The target is the MbtH protein from Streptomycetaceae, and the binder is a 77-residue minibinder.

Target sequence: MSNEIRYVVAVNDEEQHALWPDGAPLPAGWRAEGFAGTEAECTAHVDRVWPDIRPLSLRRRLAGHPDAREDAR

Starting binder sequence: SKKEERRRREKFAEGLKELIKKIEEEGLSEKEIKREYKRLWYYYKPPLTEEELKEMIKEVGKEFPEGRERLYNLVFQ

Predicted starting complex, target first:
Amino acid sequence: MSNEIRYVVAVNDEEQHALWPDGAPLPAGWRAEGFAGTEAECTAHVDRVWPDIRPLSLRRRLAGHPDAREDAR
Amino acid sequence: SKKEERRRREKFAEGLKELIKKIEEEGLSEKEIKREYKRLWYYYKPPLTEEELKEMIKEVGKEFPEGRERLYNLVFQ
Repeated sequence: MSNEIRYVVAVNDEEQHALWPDGAPLPAGWRAEGFAGTEAECTAHVDRVWPDIRPLSLRRRLAGHPDAREDAR
Repeated sequence: SKKEERRRREKFAEGLKELIKKIEEEGLSEKEIKREYKRLWYYYKPPLTEEELKEMIKEVGKEFPEGRERLYNLVFQ
């Protein structure tokens, strides 16, 4: 069983997602999302959980407008 | 450090320009655009506000108006 380098998934306040080496301090503005694994495992995870690339604050503003496009993805 | 943040921002901007150019010249699908855009975030993690991101897309995509518009709409519309 090898001890390969692992990554943690990081997320910022706008829900952009990133990979970061496990054990290193996260850069300012990024927090641990909760998932960890190999690079491939983290990439697959983020591909699943980050389907809407629009910033979170924008998504919330658009949800408050009845006439806004609601299916833009 | 501020130097590291500037490098990550610069690398992100370079990648973004190349993506916008590719969208314009090759006509990528929406799925392909989203995937390549996400990868820029995965690896460069730029310290950008929403307004700074809008300004960056407009500047780096100024020579590729169709690619710029397609990406801008996916991210902000």

Every structure and every verdict on binding below is computed, a prediction resting on a modelled interface rather than a laboratory measurement.

## Variant 1: W41F

With W41F in place, the binder was predicted to bind the target far worse than the parent, the best design so far and here the starting one. W41 sits on the binder's helix 2, where its broad side chain packed against Q16, W30 and W50 of the target. The model gave no trustworthy placement for F41, so its new contacts cannot be read. Phenylalanine is aromatic too, but smaller, and probably filled this largely aromatic site less fully. The parent kept W41.

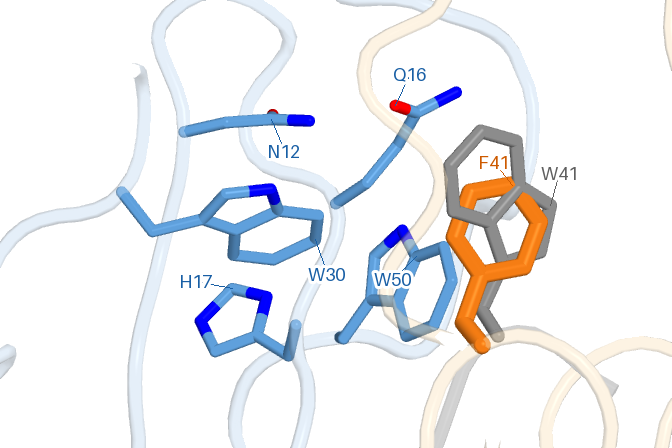
Close-up of W41F, with the old side chain in gray, the new one in orange and target residues including Q16, W30 and W50 in blue. In every panel, a dashed line is a polar contact in that particular model; the text follows the consensus of the predictions, so the two can differ.

## Variant 2: Y42A

After Y42A, the binder was predicted to bind tighter than the parent. In the parent, Y42 on helix 2 packed against the target's L19, V46 and W50, hydrogen-bonded to D47, and paired backbone to backbone with L19. A42 kept only the backbone pairing. The contacts do not explain the gain, since the mutation removed several and added none. One possible inference is that the bulky tyrosine was a strained fit and the small alanine relieved it. Y42A was carried forward into the parent.

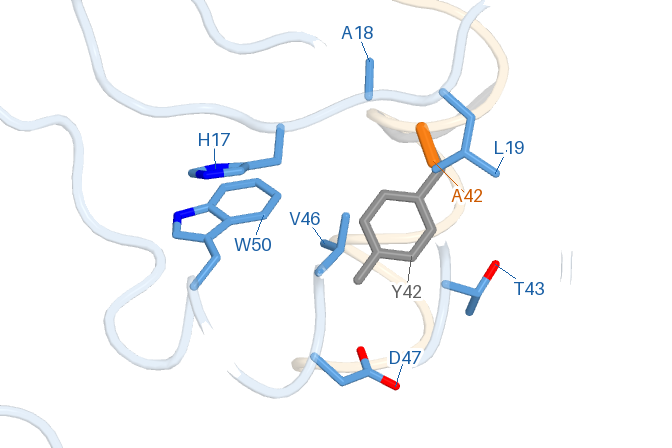
Close-up of Y42A, with target residues L19, V46, D47 and W50 among those drawn.

## Variant 3: E30Q/Y37L/L74P

The E30Q/Y37L/L74P mutant was expected to bind the target far less avidly than the parent. On helix 2, E30 had no lasting contact with the target, while Y37 packed against I53. On helix 4, L74 made only slight contact with I53, R54 and R69. None of the three new residues could be placed reliably. Proline fits poorly inside a helix, so L74P may have disturbed helix 4, but the three mutations were never separated and the blame cannot be assigned. The parent stayed as it was.

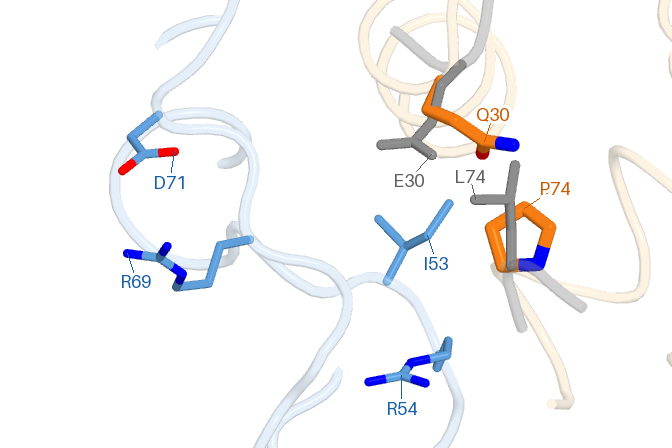
Close-up of L74P and E30Q, with target residues I53, R54, R69 and D71 drawn.

## Variant 4: Y37I/F76H

With Y37I/F76H in place, the binder was predicted to bind the target much worse. Y37 of helix 2 packed on the target's I53, and F76 of helix 4 packed on P55 and L58. The modelled positions of I37 and H76 were too uncertain to show what replaced those contacts. Histidine is more polar than phenylalanine and so probably suited the greasy P55 and L58 less well, though Y37I may have done as much harm. Neither mutation was kept.

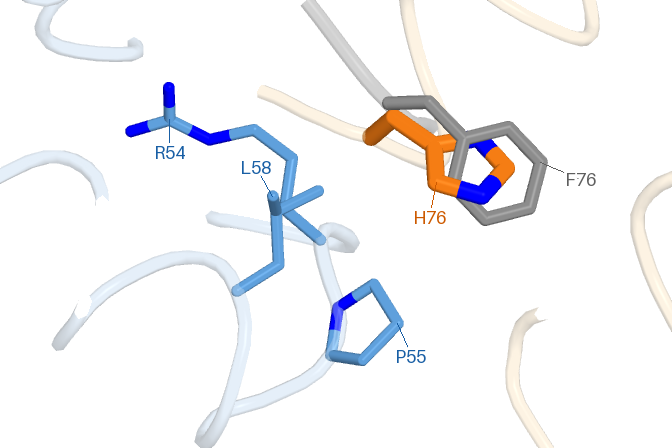
Close-up of F76H, the variant laid onto the earlier design's pose, with target residues R54, P55 and L58 drawn.

## Variant 5: R8I/E50Y

After R8I/E50Y, the binder was predicted to bind far more loosely. R8 on helix 1 had merely brushed P27 of the target, and I8 made no lasting contact. E50 on helix 3 had hydrogen-bonded to S57 and formed a salt bridge with R61. Y50 instead packed on P55 and L58 and hydrogen-bonded to R61 and E70. Elsewhere, A42 lost its backbone pairing with L19, and Y43 its hydrogen bond to E39. Uncharged tyrosine cannot form a salt bridge with R61, a likely part of the cost, although R8I was changed at the same time. The parent kept R8 and E50.

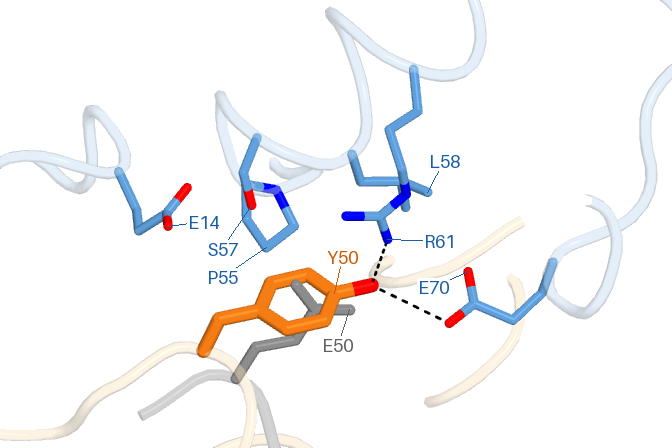
Close-up of E50Y, with target residues including P55, S57, L58, R61 and E70 drawn.

## Variant 6: R35D/F76Q

The R35D/F76Q mutant was expected to bind the target far less avidly than the parent. R35, on helix 2, had no settled contact with the target, whereas F76 on helix 4 packed on P55 and L58. Both replacements were modelled without a dependable position. Glutamine is polar and probably a poor partner for those two nonpolar residues, but R35D also reversed a charge, and its share is unknown. The parent was unchanged.

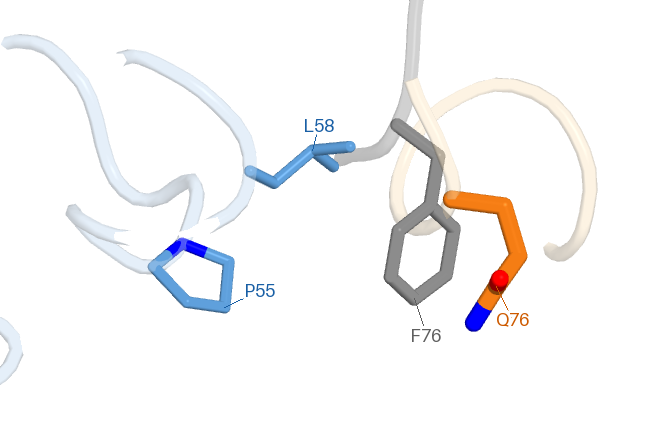
Close-up of F76Q, with target residues P55 and L58 drawn.

## Variant 7: E30Q/A42V/K45N

With E30Q/A42V/K45N in place, the binder was predicted to bind the target much worse. E30 lacked a steady partner on the target. A42 paired with L19 through its backbone. K45, in the loop after helix 2, packed on A18, W20 and W30, and its side chain hydrogen-bonded to the backbone of L19. The model could not fix the new residues with confidence. Asparagine is shorter than lysine and may have covered the two tryptophans less well, but A42V could equally have contributed. The parent kept all three original residues.

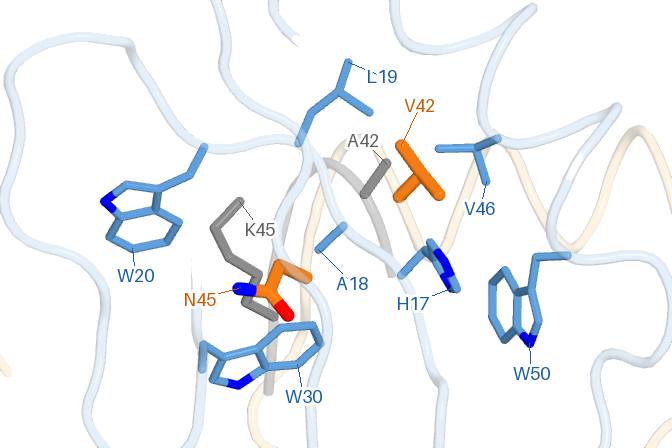
Close-up of K45N and A42V, with target residues including A18, L19, W20, W30 and V46 drawn.

## Variant 8: W41H/A42R/K45R

After W41H/A42R/K45R, the binder was predicted to bind far more loosely. These neighbours covered a continuous stretch: W41 against Q16, W30 and W50, A42 at the backbone of L19, and K45 against A18, W20 and W30. No reliable arrangement emerged for their replacements. Histidine is smaller and more polar than tryptophan, so it probably filled the W30 and W50 site less well. Still, the three effects cannot be told apart. None was carried forward.

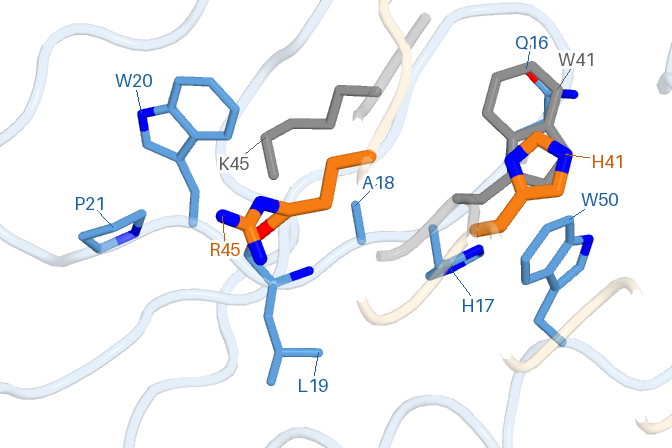
Close-up of K45R and W41H, with target residues including Q16, A18, L19, W20 and W50 drawn.

## Variant 9: K45P/L71F

The K45P/L71F mutant was expected to bind the target more avidly than the parent. P45 still packed on the target's A18, W20 and W30, but the side-chain hydrogen bond to the backbone of L19 was gone. L71, on helix 4, had no steady target contact before or after becoming phenylalanine. Elsewhere, R8 now packed on W20, and Y43 packed on E39 as well as hydrogen-bonding to it. Proline's nonpolar surface probably suits the tryptophans, which would fit the packing that remained, but the pair was not tested apart. Both mutations joined the parent.

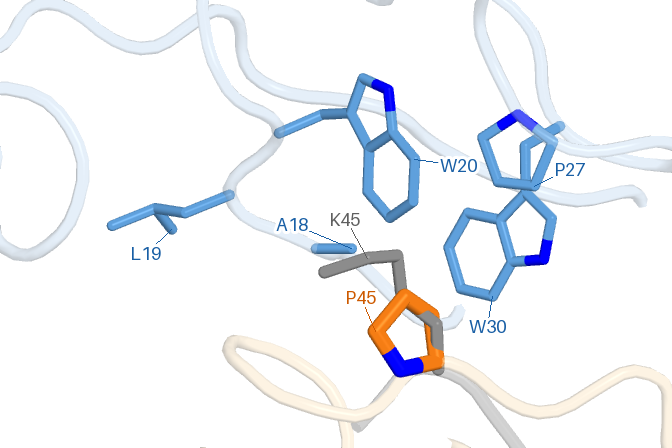
Close-up of K45P, with target residues A18, L19, W20, P27 and W30 drawn.

## Variant 10: E5G/Y37P/F76Y

With E5G/Y37P/F76Y in place, the binder was predicted to bind the target much worse. E5 on helix 1 had touched A28 only lightly, Y37 packed on I53, and F76 packed on P55 and L58. The modelled placements of all three new residues were unreliable. Proline tends to break helices, and Y37P put one within helix 2, a plausible source of damage. Whether F76Y or E5G also hurt remains open. The parent stood.

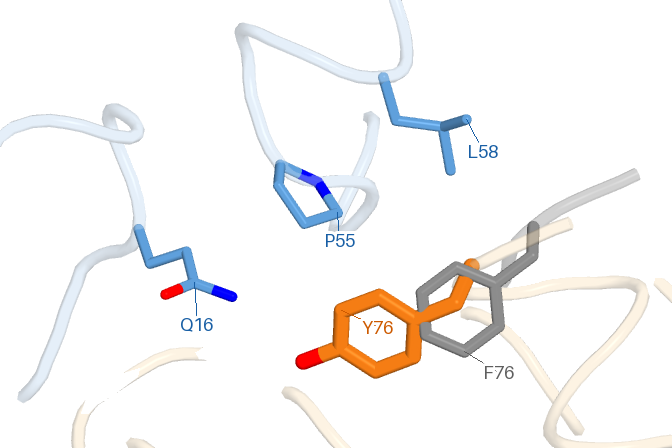
Close-up of F76Y, with target residues Q16, P55 and L58 drawn.

## Variant 11: Y37K/K38R

After Y37K/K38R, the binder was predicted to bind far more loosely. Y37 packed on I53. Its neighbour K38 packed on W50 and I53, formed a salt bridge with D47, and used its side chain to hydrogen-bond to the backbone of W50. Neither new residue had a position worth interpreting. Lysine carries a charge and lacks an aromatic ring, so K37 was probably a weaker match for nonpolar I53. K38R kept the positive charge, but this pairing could not show its separate effect. The parent kept Y37 and K38.

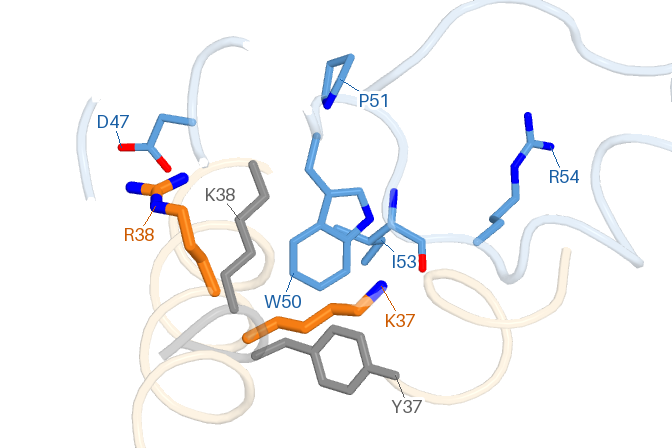
Close-up of K38R and Y37K, the variant laid onto the earlier design's pose, with target residues including D47, W50, P51 and I53 drawn.

## Variant 12: E30Q/K34R

The E30Q/K34R mutant was expected to bind the target far less avidly than the parent. Position 30 had no lasting contact before or after. K34 on helix 2 had packed on I53 and R73 and hydrogen-bonded to the backbone of R73, while R34 packed only on I53. The whole binder also shifted: Y44 gained contacts with A18, W20 and the backbone of L19, but R8 left W20, A42 lost its pairing with L19, and Y43 lost its hydrogen bond to E39. Charge does not explain this, since lysine and arginine are both positive, and the cause of the shift is unclear. Neither mutation was retained.

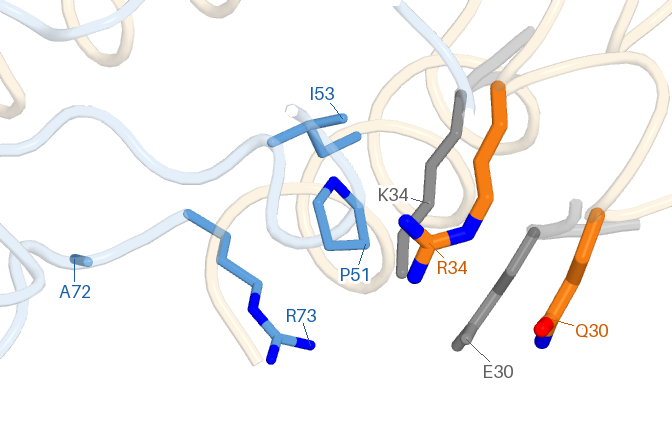
Close-up of K34R and E30Q, with target residues P51, I53, A72 and R73 drawn.

## Variant 13: W41Y/P45M/Q77D

With W41Y/P45M/Q77D in place, the binder was predicted to bind the target much worse. W41 packed on Q16, W30 and W50, P45 packed on A18, W20 and W30, and Q77 at the binder's end grazed R54, L62 and R69. Confidence in the new side chains was too low to describe their contacts. Tyrosine is aromatic but smaller than tryptophan, so it probably left the W41 site less well filled. P45M and Q77D may have added to the loss. The parent was kept.

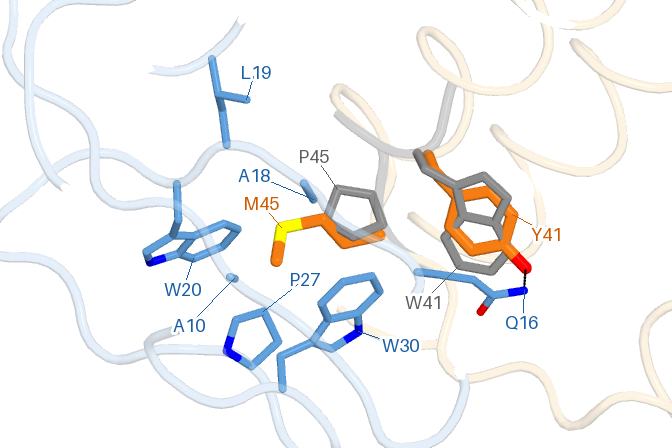
Close-up of W41Y and P45M, with target residues including Q16, A18, W20, P27 and W30 drawn.

## Variant 14: A42Y/L74I/F76L

After A42Y/L74I/F76L, the binder was predicted to bind more loosely than the parent. Y42 regained its packing on L19, V46 and W50 and its hydrogen bond to D47, and kept the backbone pairing. I74 lost L74's faint touch on I53 and R54, though nearby V75 now packed on I53. L76 still packed on P55 and L58. The contact changes do not account for the decline, though losing the aromatic ring at position 76 may have played a part. The parent kept A42, L74 and F76.

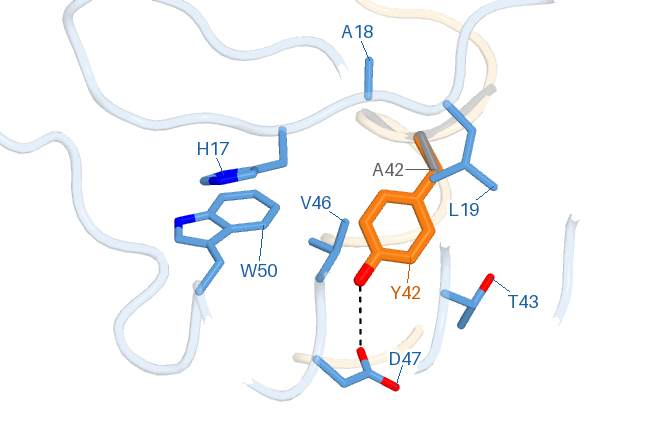
Close-up of A42Y, with target residues including L19, T43, V46, D47 and W50 drawn.

## Variant 15: E66R

The E66R mutant was expected to bind the target about as well as the parent. Position 66, on helix 4, had no steady contact with the target as glutamate or as arginine. Even a full reversal of charge made little predicted difference, probably because the residue sits away from the interface. With nothing gained, the parent kept E66.

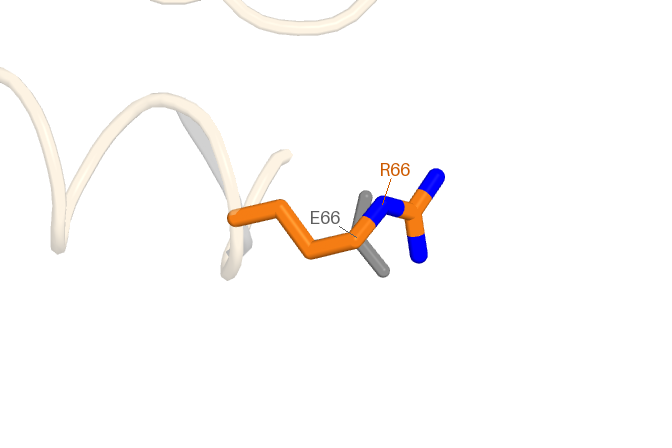
Close-up of E66R, with no target residue close enough to be drawn.

## Variant 16: Y43H

With Y43H in place, the binder was predicted to bind the target much worse. On helix 2, Y43 hydrogen-bonded to E39 and packed on it, and H43 did both as well. The changes lay elsewhere: P45 no longer packed on W20, F76 no longer packed on P55, and E50 was no longer close to the like-charged E14. This was a single mutation, so the predicted loss belongs to it. Histidine's smaller ring may have supported the surrounding fit less well, but the local contacts alone do not explain the size of the drop. The parent kept Y43.

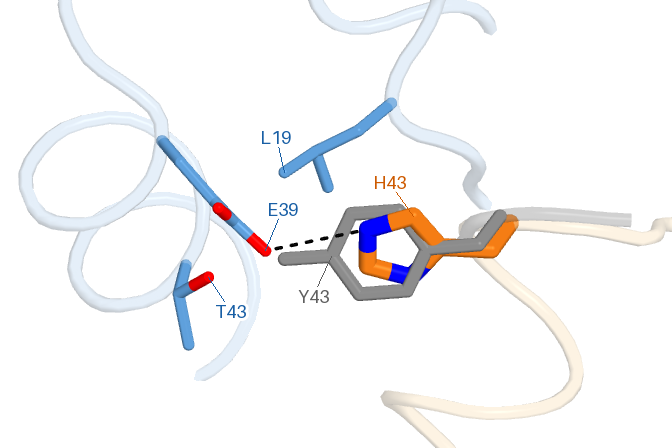
Close-up of Y43H, with target residues L19, E39 and T43 drawn.

## Variant 17: K38R/P46V/R68L

After K38R/P46V/R68L, the binder was predicted to bind tighter than the parent. R38 kept the salt bridge with D47 and the packing on W50, and added packing on V46 and D47. It gave up K38's contact with I53 and hydrogen bond to the backbone of W50. Nearby, R39 gained a salt bridge with D47 and packing on T43. V46, in the loop, touched W30 as lightly as P46 had, and position 68 on helix 4 had no settled contact either way. The second positive charge now engaging D47 probably helped, though the three mutations were not separated. All three were carried forward.

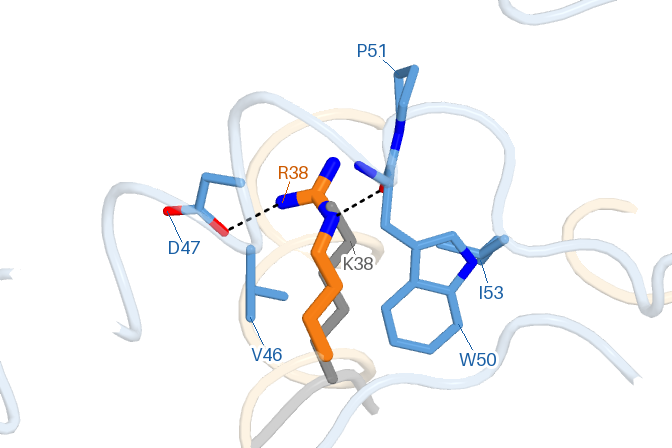
Close-up of K38R, with target residues V46, D47, W50, P51 and I53 drawn.

## The best design

This last variant was the best overall, predicted to bind far better than the start. It carries K38R, Y42A, K45P, P46V, R68L and L71F.

Final binder sequence: SKKEERRRREKFAEGLKELIKKIEEEGLSEKEIKREYRRLWAYYPVPLTEEELKEMIKEVGKEFPEGLERFYNLVFQ

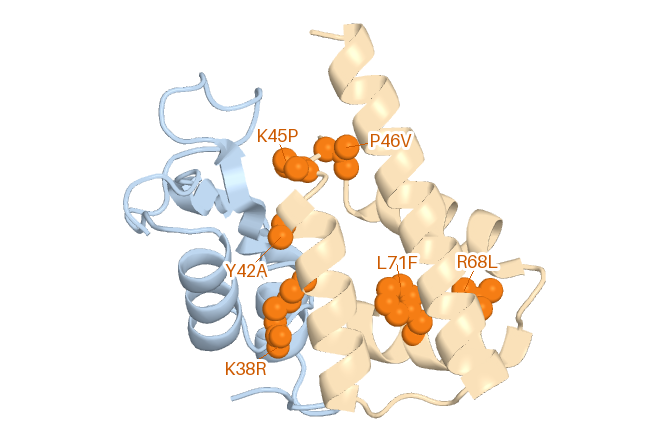
The whole final complex, with the target in pale blue, the binder in pale orange and the side chains that differ from the start as orange spheres.

## What this target wants from a binder

The predictions favor a large aromatic surface on helix 2. Position 41 should stay tryptophan, facing Q16, W30 and W50: phenylalanine alone was predicted to be much worse, and histidine and tyrosine failed in combinations. Position 43 should stay tyrosine, against E39, because histidine alone was costly even with its local contacts intact. Tyrosine also looks best at 37, against I53, although every replacement there came with other mutations.

Position 42 favors a small residue. Alanine improved the prediction on its own, while valine, arginine and a return to tyrosine all appeared in weaker combinations. More contacts did not mean a better design here.

Around D47, positive charge is favored. Arginine at 38 belonged to an improved design when Y37 was present, but failed alongside Y37K. At 34, lysine is the safer choice, since arginine came with a shifted pose. Position 45 needs to cover A18, W20 and W30, and proline did so in an improved design, while asparagine, arginine and methionine appeared only in poor combinations.

On helix 3, glutamate at 50 can reach S57 and R61, and the one tyrosine tried there, alongside R8I, fared badly. On helix 4, phenylalanine at 76 suits P55 and L58. Histidine, glutamine, tyrosine and leucine all came in weaker variants, though never alone.

What to avoid, then, is shrinking W41, crowding position 42, giving up the charge facing R61, or placing proline within helices 2 or 4. Position 66, away from the interface, appears tolerant.